# Fitting a minibinder to a PPOX class F420-dependent enzyme

A surface crowded with arginine poses an awkward problem: its side chains are flexible and well solvated, so a binder has to repay the cost of ordering them and displacing their water. This site on a PPOX class F420-dependent enzyme was such a surface, with small residues and a few carboxylates among the arginines. All structures and outcomes described here were computed, and remain plausible but untested predictions.

Target sequence: METRAGLDRINELGQRDHFLAVAITQRRSGEPAASVVNAGVLDHPVTGEPVVAFVARGRTAKLTHLRRTPAATLVFRADWEWIGVSGSVELAGPDDPLEGIDAERLRVLLRDIYHAAGGVHPDLEAYDREMVADRRTAVLITPERFTSNPSGGDHQEDE

Starting binder, 86 residues: SNYMTKAELSFKIEQLIQDYKELKLDAKEDGADEEDEKNIKELEELIEFYKNAKDNPDYETLPIMVFIEFDIPDNMIKREIERLKQ

A model of the two together, with the target as the first chain:
């Protein structure tokens, strides 16, 4: 599946169900760990290439997993339709410095992810304070693989 | 408001306790590294800090520590420090 087509379908499914996704990370043993996040599509703040991203609280197990094994899968679904995206992970946060992202750029990035994930906040200054207080960390996934159920089900490949 | 109510503080404490339990369980089952030990210790200290703030009979005079955690502007921090010195 082409990256643009996969990202478009993520946005289509996300809009239908609060941009909820199941996030899969790997424990040290290799055992998968699952959690639910709000994730969205945006441009990488440094490279401009598309990423799928969410915001995690600092000091959580999922960040421990991603620091050790920087790869994740997100699954978006609505009704009978689903798409999974897998790729390499970059972290940007107070405990995970990313080159080119200072504190001001991180503040903007966390807002941009919130909006890309369908968020609407009446007081963005309060949002920023909460993000700092929780040591919130941007999880940026470079999309490398897509897996989905066939839309329409019966499209034969003419390739 | 730049201050948490006692109810908001209770919700924050419960959130931190849940994160702490999850991280401890993960570290126990997977083996802890230095980063896990650091994060576990920091969560313990933060939980203790907020519990002490919530249970302090002078809570309304301790907003400065809550301010630091929420990155409140320096001039407000300095004003609260001077108020607490009185």
């Amino acid at each position: 599946m082409e990256t643009r087509a996969g990202l478009d379908r993520i946005n289509e499914l996300g809009q239908r169900d609060h941009f909820l996704a199941v996030a899969i990370t790997q424990r040290r043993s290799g055992e998968p760990a699952a959690s639910v996040v709000n994730a969205g599509v945006l441009d990488h703040p440094v490279t401009g290439e598309p990423v799928v991203a969410f915001v995690a609280r600092g000091r959580t197990a999922k960040l421990t997993h991603l620091r050790r094994t920087p790869a994740a899968t997100l699954v978006f679904r609505a009704d009978w339709e689903w798409i999974g995206v897998s790729g390499s992970v970059e972290l940007a946060g107070p405990d995970d410095p990313l080159e080119g992202i200072d504190a001001e750029r991180l503040r903007v990035l966390l807002r941009d992810i919130y909006h890309a994930a369908g968020g609407v906040h009446p007081d963005l200054e309060a949002y920023d304070r909460e993000m700092v207080a929780d040591r919130r960390t941007a999880v940026l996934i470079t999309p490398e693989r897509f897996t989905s159920n066939p839309s329409g089900g019966d499209h034969q490949e003419d390739e | 408001s730049n201050y948490m109510t006692k109810a908001e503080l209770s919700f924050k404490i419960e959130q931190l306790i849940q994160d702490y339990k999850e991280l401890k369980l993960d570290a126990k089952e997977d083996g802890a590294d230095e980063e896990d030990e650091k994060n576990i210790k920091e969560l313990e200290e933060l939980i203790e800090f907020y519990k002490n703030a919530k249970d302090n009979p002078d809570y309304e005079t301790l907003p400065i520590m809550v301010f630091i955690e929420f990155d409140i502007p320096d001039n407000m921090i300095k004003r609260e420090i001077e108020r607490l010195k009185q």

The binder faced the site mainly with helices 1 and 2. Each trial mutated the best design so far, called the parent.

## Trial 1

When tryptophan in place of Asn39 and valine in place of Glu69 were introduced, the predicted complex was weaker. Asn39, on helix 2, had rested against target Arg59, while Glu69, on helix 3, had no lasting contact. The variant had no reliable placement. An indole may have crowded Arg59, but neither mutation was tested alone.

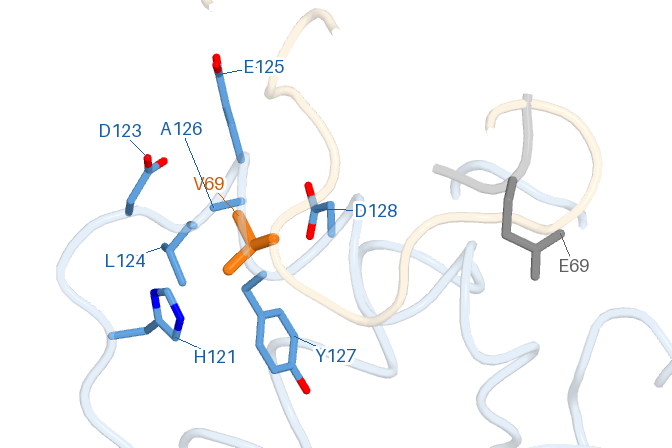
Valine in place of Glu69, overlaid on the parent's pose near target Leu124 and Tyr127, with the old side chain gray, the new one orange and target residues blue. Throughout, dashed lines are the polar contacts of just the one model drawn; the description keeps to bonds found in a majority of the models.

## Trial 2

Against the parent, glutamate in place of Leu23 was predicted to bind worse. This helix 1 leucine had covered target Ala61, and without it the binding mode became uncertain. A carboxylate was probably a poor partner for a methyl group.

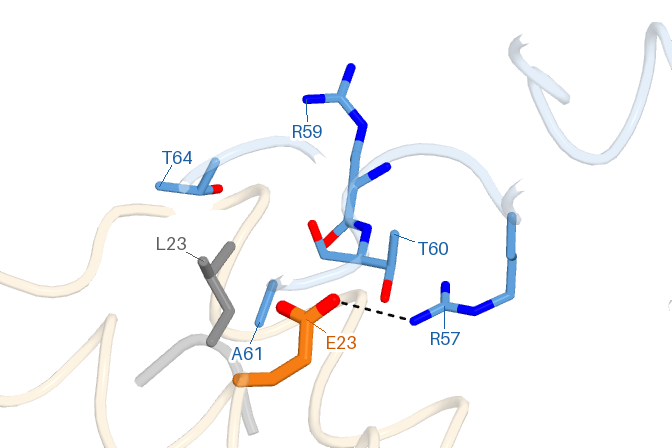
Glutamate in place of Leu23, with target Thr60, Ala61 and Thr64.

## Trial 3

The computed effect on affinity of serine in place of Asp30 and methionine in place of Glu69 was detrimental. Asp30, ending helix 1, had nestled against target Arg27 and Arg28, hydrogen-bonded to the backbone of Arg28 and Ser29, and paired with Arg68. No convincing pose remained. Serine's inability to form that salt bridge was a likely cause, though the methionine could have contributed.

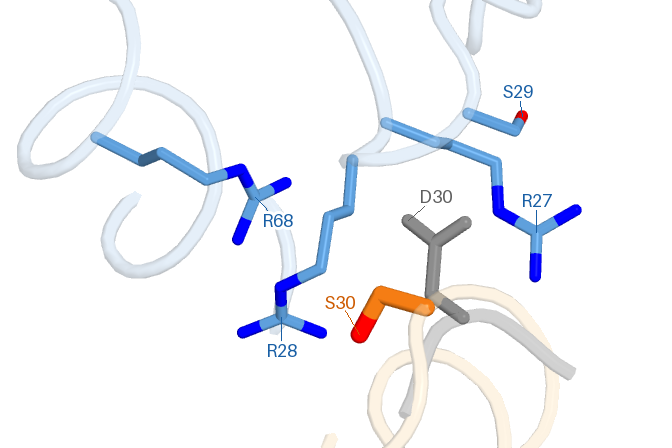
Serine in place of Asp30, overlaid on the parent's pose with target Arg27, Arg28, Ser29 and Arg68.

## Trial 4

With leucine in place of both Lys54 and Ile77, predicted affinity went up, and this variant became the parent. Neither position, on helices 2 and 4 respectively, held a target contact before or after. Elsewhere, binder Asn2 gained a hydrogen bond to target Arg129, and binder Glu35 approached the like charge of target Asp95. Leucine favors helices and may have steadied the fold, but the contacts did not clearly explain the gain.

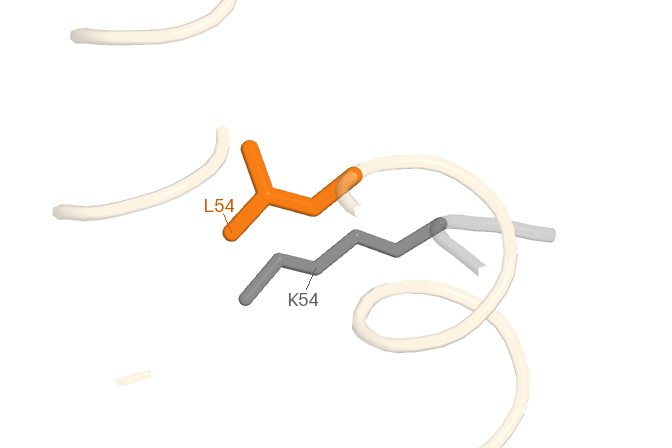
Leucine in place of Lys54, with no target residue close enough to draw.

## Trial 5

As I read it, asparagine in place of Leu43 with glutamine in place of Glu60 was a loss for predicted binding. Position 43, on helix 2, traded packing against target Arg59 for a hydrogen bond to its backbone, while position 60, on helix 3, stayed out of contact.

The binder also moved. Its Asp30 and Asp33 gained salt bridges to target Arg27 and Arg28 respectively, but Asp30 let go of target Ser29 and Arg68. Binder Asp26 left target Ala61, and binder Glu29 neared target Glu31. The new polar contacts apparently did not cover those costs.

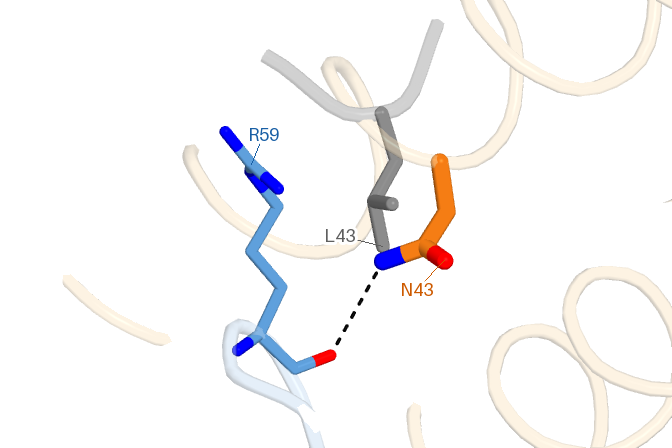
Asparagine in place of Leu43, with target Arg59.

## Trial 6

For the variant with isoleucine in place of Leu23, predicted affinity fell far below the parent's. Leucine had lain against target Ala61, whereas its isomer left the binder without a settled position. Hydrophobicity alone seemed insufficient, perhaps because branching next to the backbone fitted the helix or its neighbors poorly.

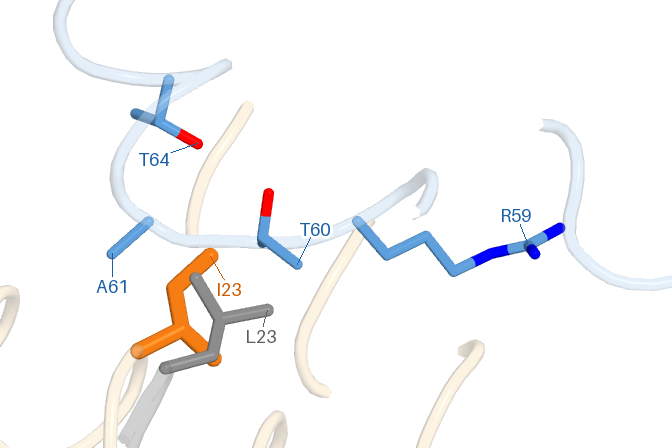
Isoleucine in place of Leu23, with target Thr60, Ala61 and Thr64.

## Trial 7

When valine in place of Glu22 and aspartate in place of Leu43 were introduced, the modelled complex was much weaker. Glu22, on helix 1, had touched target Ala61, and Leu43 had leaned on target Arg59, but the variant could not be placed with confidence. Offering that arginine a charge instead of a nonpolar surface may have hurt, as may valine's low helix propensity.

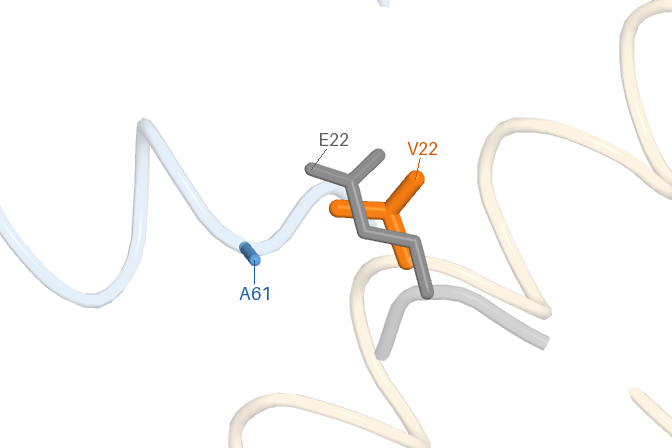
Valine in place of Glu22, overlaid on the parent's pose with target Ala61.

## Trial 8

Compared with the parent, serine in place of Asp19 gave worse predicted binding. From the middle of helix 1, aspartate had formed a salt bridge with target Arg57 and sat against Thr60. With a short, neutral serine the pose became doubtful, suggesting that the ion pair helped locate the helix.

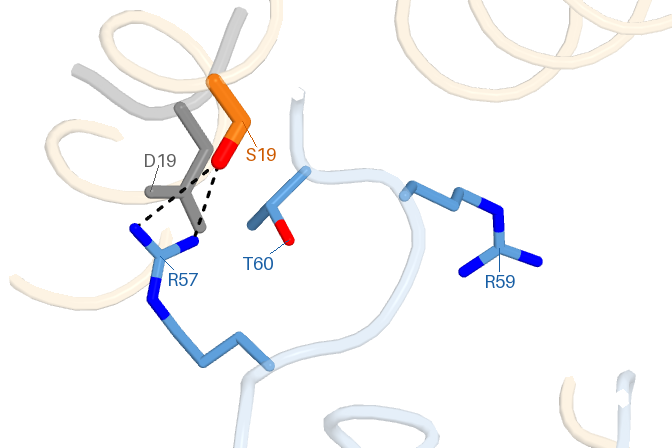
Serine in place of Asp19, with target Arg57, Arg59 and Thr60.

## Trial 9

The expected effect on affinity of glycine in place of Leu23 and aspartate in place of Glu42 was severely detrimental. Glycine removed the side chain that had met target Ala61 and may have loosened helix 1. Aspartate shortened the helix 2 acid that had reached target Arg59. Either could explain why no dependable pose emerged.

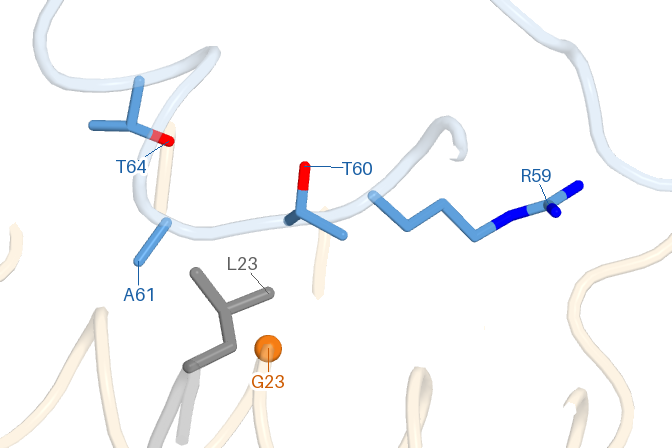
Glycine in place of Leu23, overlaid on the parent's pose with target Arg59, Ala61 and Thr64.

## Trial 10

With methionine in place of Lys12 and leucine in place of Gln15, predicted affinity went down sharply. Early in helix 1, Lys12 had paired with target Asp134 and Gln15 had lain along target Arg57. The variant found no clear binding mode. Nonpolar replacements probably suited this charged patch poorly, though their effects could not be separated.

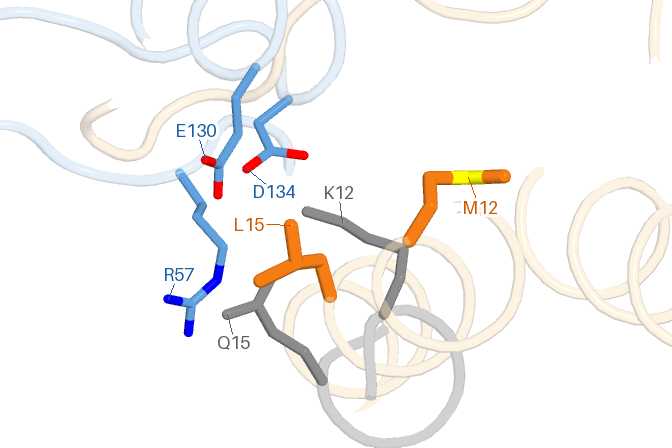
Methionine in place of Lys12 and leucine in place of Gln15, overlaid on the parent's pose with target Arg57, Glu130 and Asp134.

## Trial 11

To my eye, asparagine in place of Lys12 was a heavy loss for modelled binding. Asparagine lacked the charge and reach that had linked lysine to target Asp134, and the binder's placement became unreliable. This single mutation suggested that losing the lysine could have sufficed in the previous trial too.

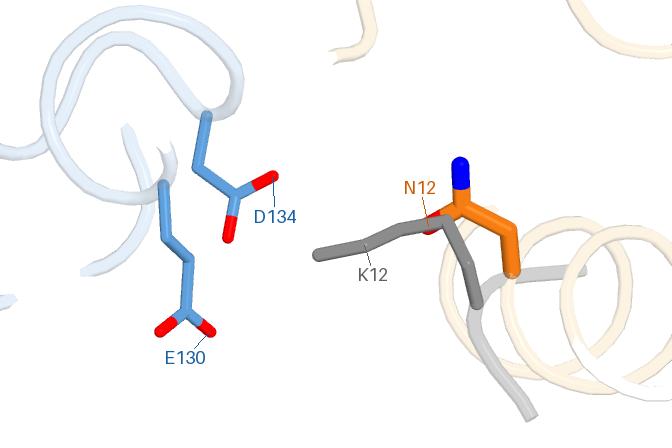
Asparagine in place of Lys12, with target Glu130 and Asp134.

## Trial 12

For the variant with tyrosine in place of both Asp19 and Asp30, computed affinity fell steeply. The acids had paired with target Arg57 and Arg68 respectively, and no trustworthy pose survived their replacement. Aromatic rings can stack on arginine, but here they apparently could not stand in for the two compact carboxylates.

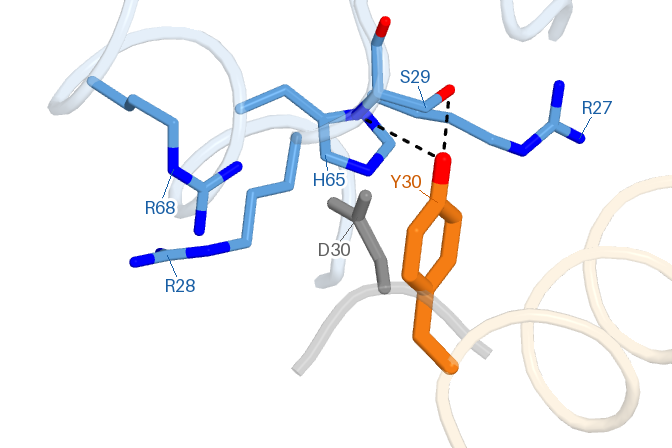
Tyrosine in place of Asp30, with target Arg27, Arg28, His65 and Arg68.

## Trial 13

When tyrosine was introduced in place of Glu35, the predicted complex was tighter, making this the new parent. On helix 2, Glu35 had originally paired with target Arg67, but since trial 4 had sat near target Asp95. Tyrosine only grazed those two residues, the binder shifted, and its Asn2 lost the hydrogen bond to target Arg129. Relief of charge repulsion seemed a likelier explanation than new packing.

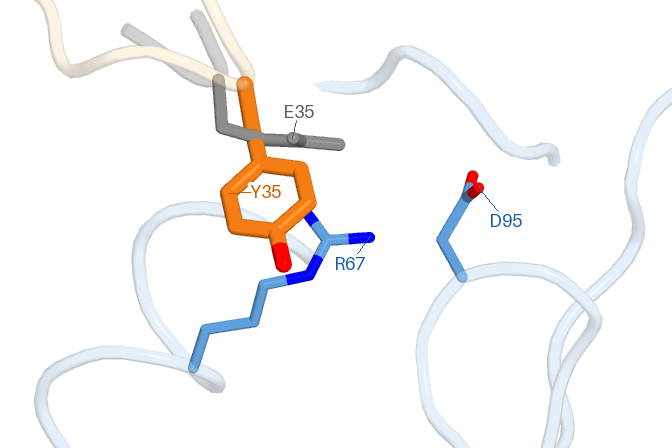
Tyrosine in place of Glu35, with target Arg67 and Asp95.

## Trial 14

Set against this parent, glutamate in place of Leu23 with tyrosine in place of Asn39 was predicted to bind far worse. The original residues had contacted target Ala61 and Arg59 respectively, and the variant had no well-defined pose. Glutamate had already been unfavorable alone in an earlier parent, so the tyrosine's share remained unknown.

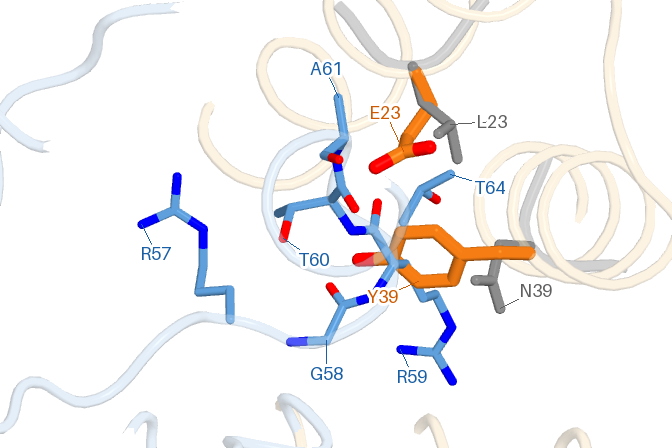
Glutamate in place of Leu23 and tyrosine in place of Asn39, overlaid on the parent's pose with target Arg59, Ala61 and Thr64.

## Trial 15

The predicted effect on affinity of glutamine in place of Leu25 and leucine in place of Tyr35 was beneficial, and both were carried forward. Leu35 settled against target Arg67 and Asp95, which tyrosine had only brushed. The pose shifted, and binder Asp26 lost its packing against target His65. Position 25, on helix 1, had no persistent contact either way. A snugger neutral residue at 35 plausibly helped, but so might the glutamine.

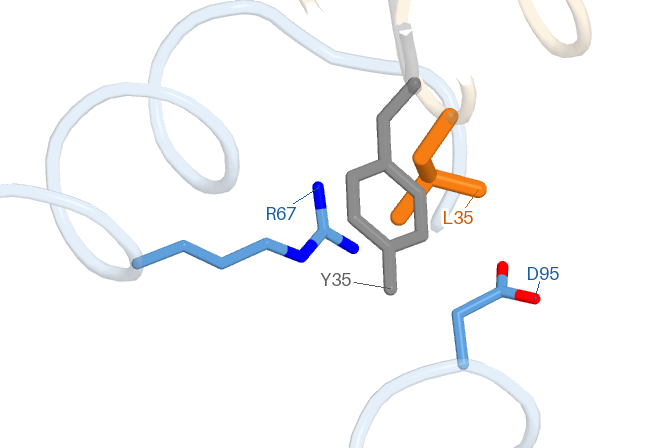
Leucine in place of Tyr35, with target Arg67 and Asp95.

## Trial 16

With glutamate in place of Met65, predicted affinity stayed about the same, and the parent was kept. Neither side chain at this helix 3 position engaged the target, which probably explained the indifference.

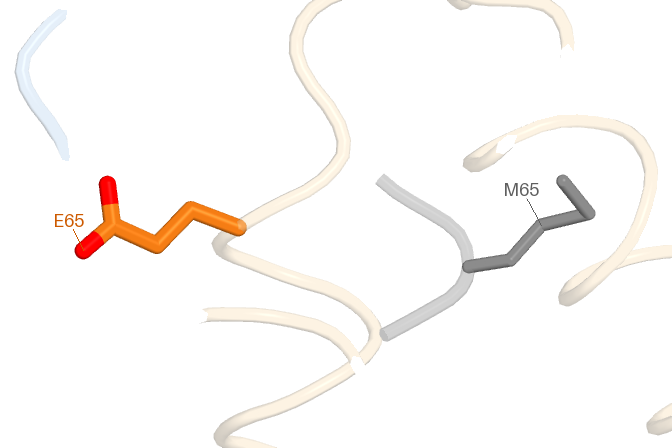
Glutamate in place of Met65, with the parent overlaid on the variant's pose and no target residue close enough to draw.

## What the predictions favored

The best design came from trial 15: SNYMTKAELSFKIEQLIQDYKELKQDAKEDGADELDEKNIKELEELIEFYKNALDNPDYETLPIMVFIEFDIPDNMLKREIERLKQ

It carried glutamine in place of Leu25 and leucine in place of Glu35, Lys54 and Ile77. It was predicted to bind far better than the start, with moderate confidence in the modelled interface.

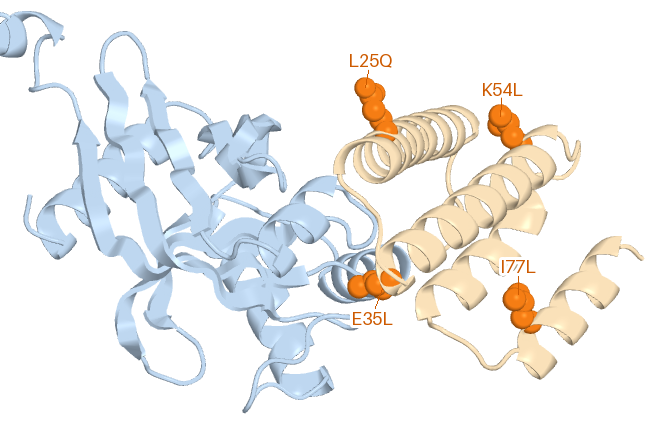
The final complex, with the target pale blue, the binder pale orange and side chains that differ from the start as orange spheres.

The predictions favored matched charges along binder helix 1: Lys12 for target Asp134, Asp19 for target Arg57, and Asp30 for target Arg68 and the Arg28 backbone. Single mutations supported the first two, while Asp30 was only changed alongside other residues, as was Glu42, the helix 2 partner of target Arg59. Binder Asp26 and Glu29 paired with target Arg27, and binder Asp36 hydrogen-bonded to target Thr64, but these were never varied.

Among the charges, the predictions favored neutral side chains of moderate size: binder Asn39 and Leu43 against target Arg59, and binder Leu35 where target Arg67 adjoined Asp95. Leucine was also preferred to every replacement tried at binder position 23, although its contact with target Ala61 was no longer evident in the final model. The changes to avoid were stripping the charges at positions 12, 19 and 30, reshaping Leu23, making position 43 polar, and putting an acid beside target Asp95.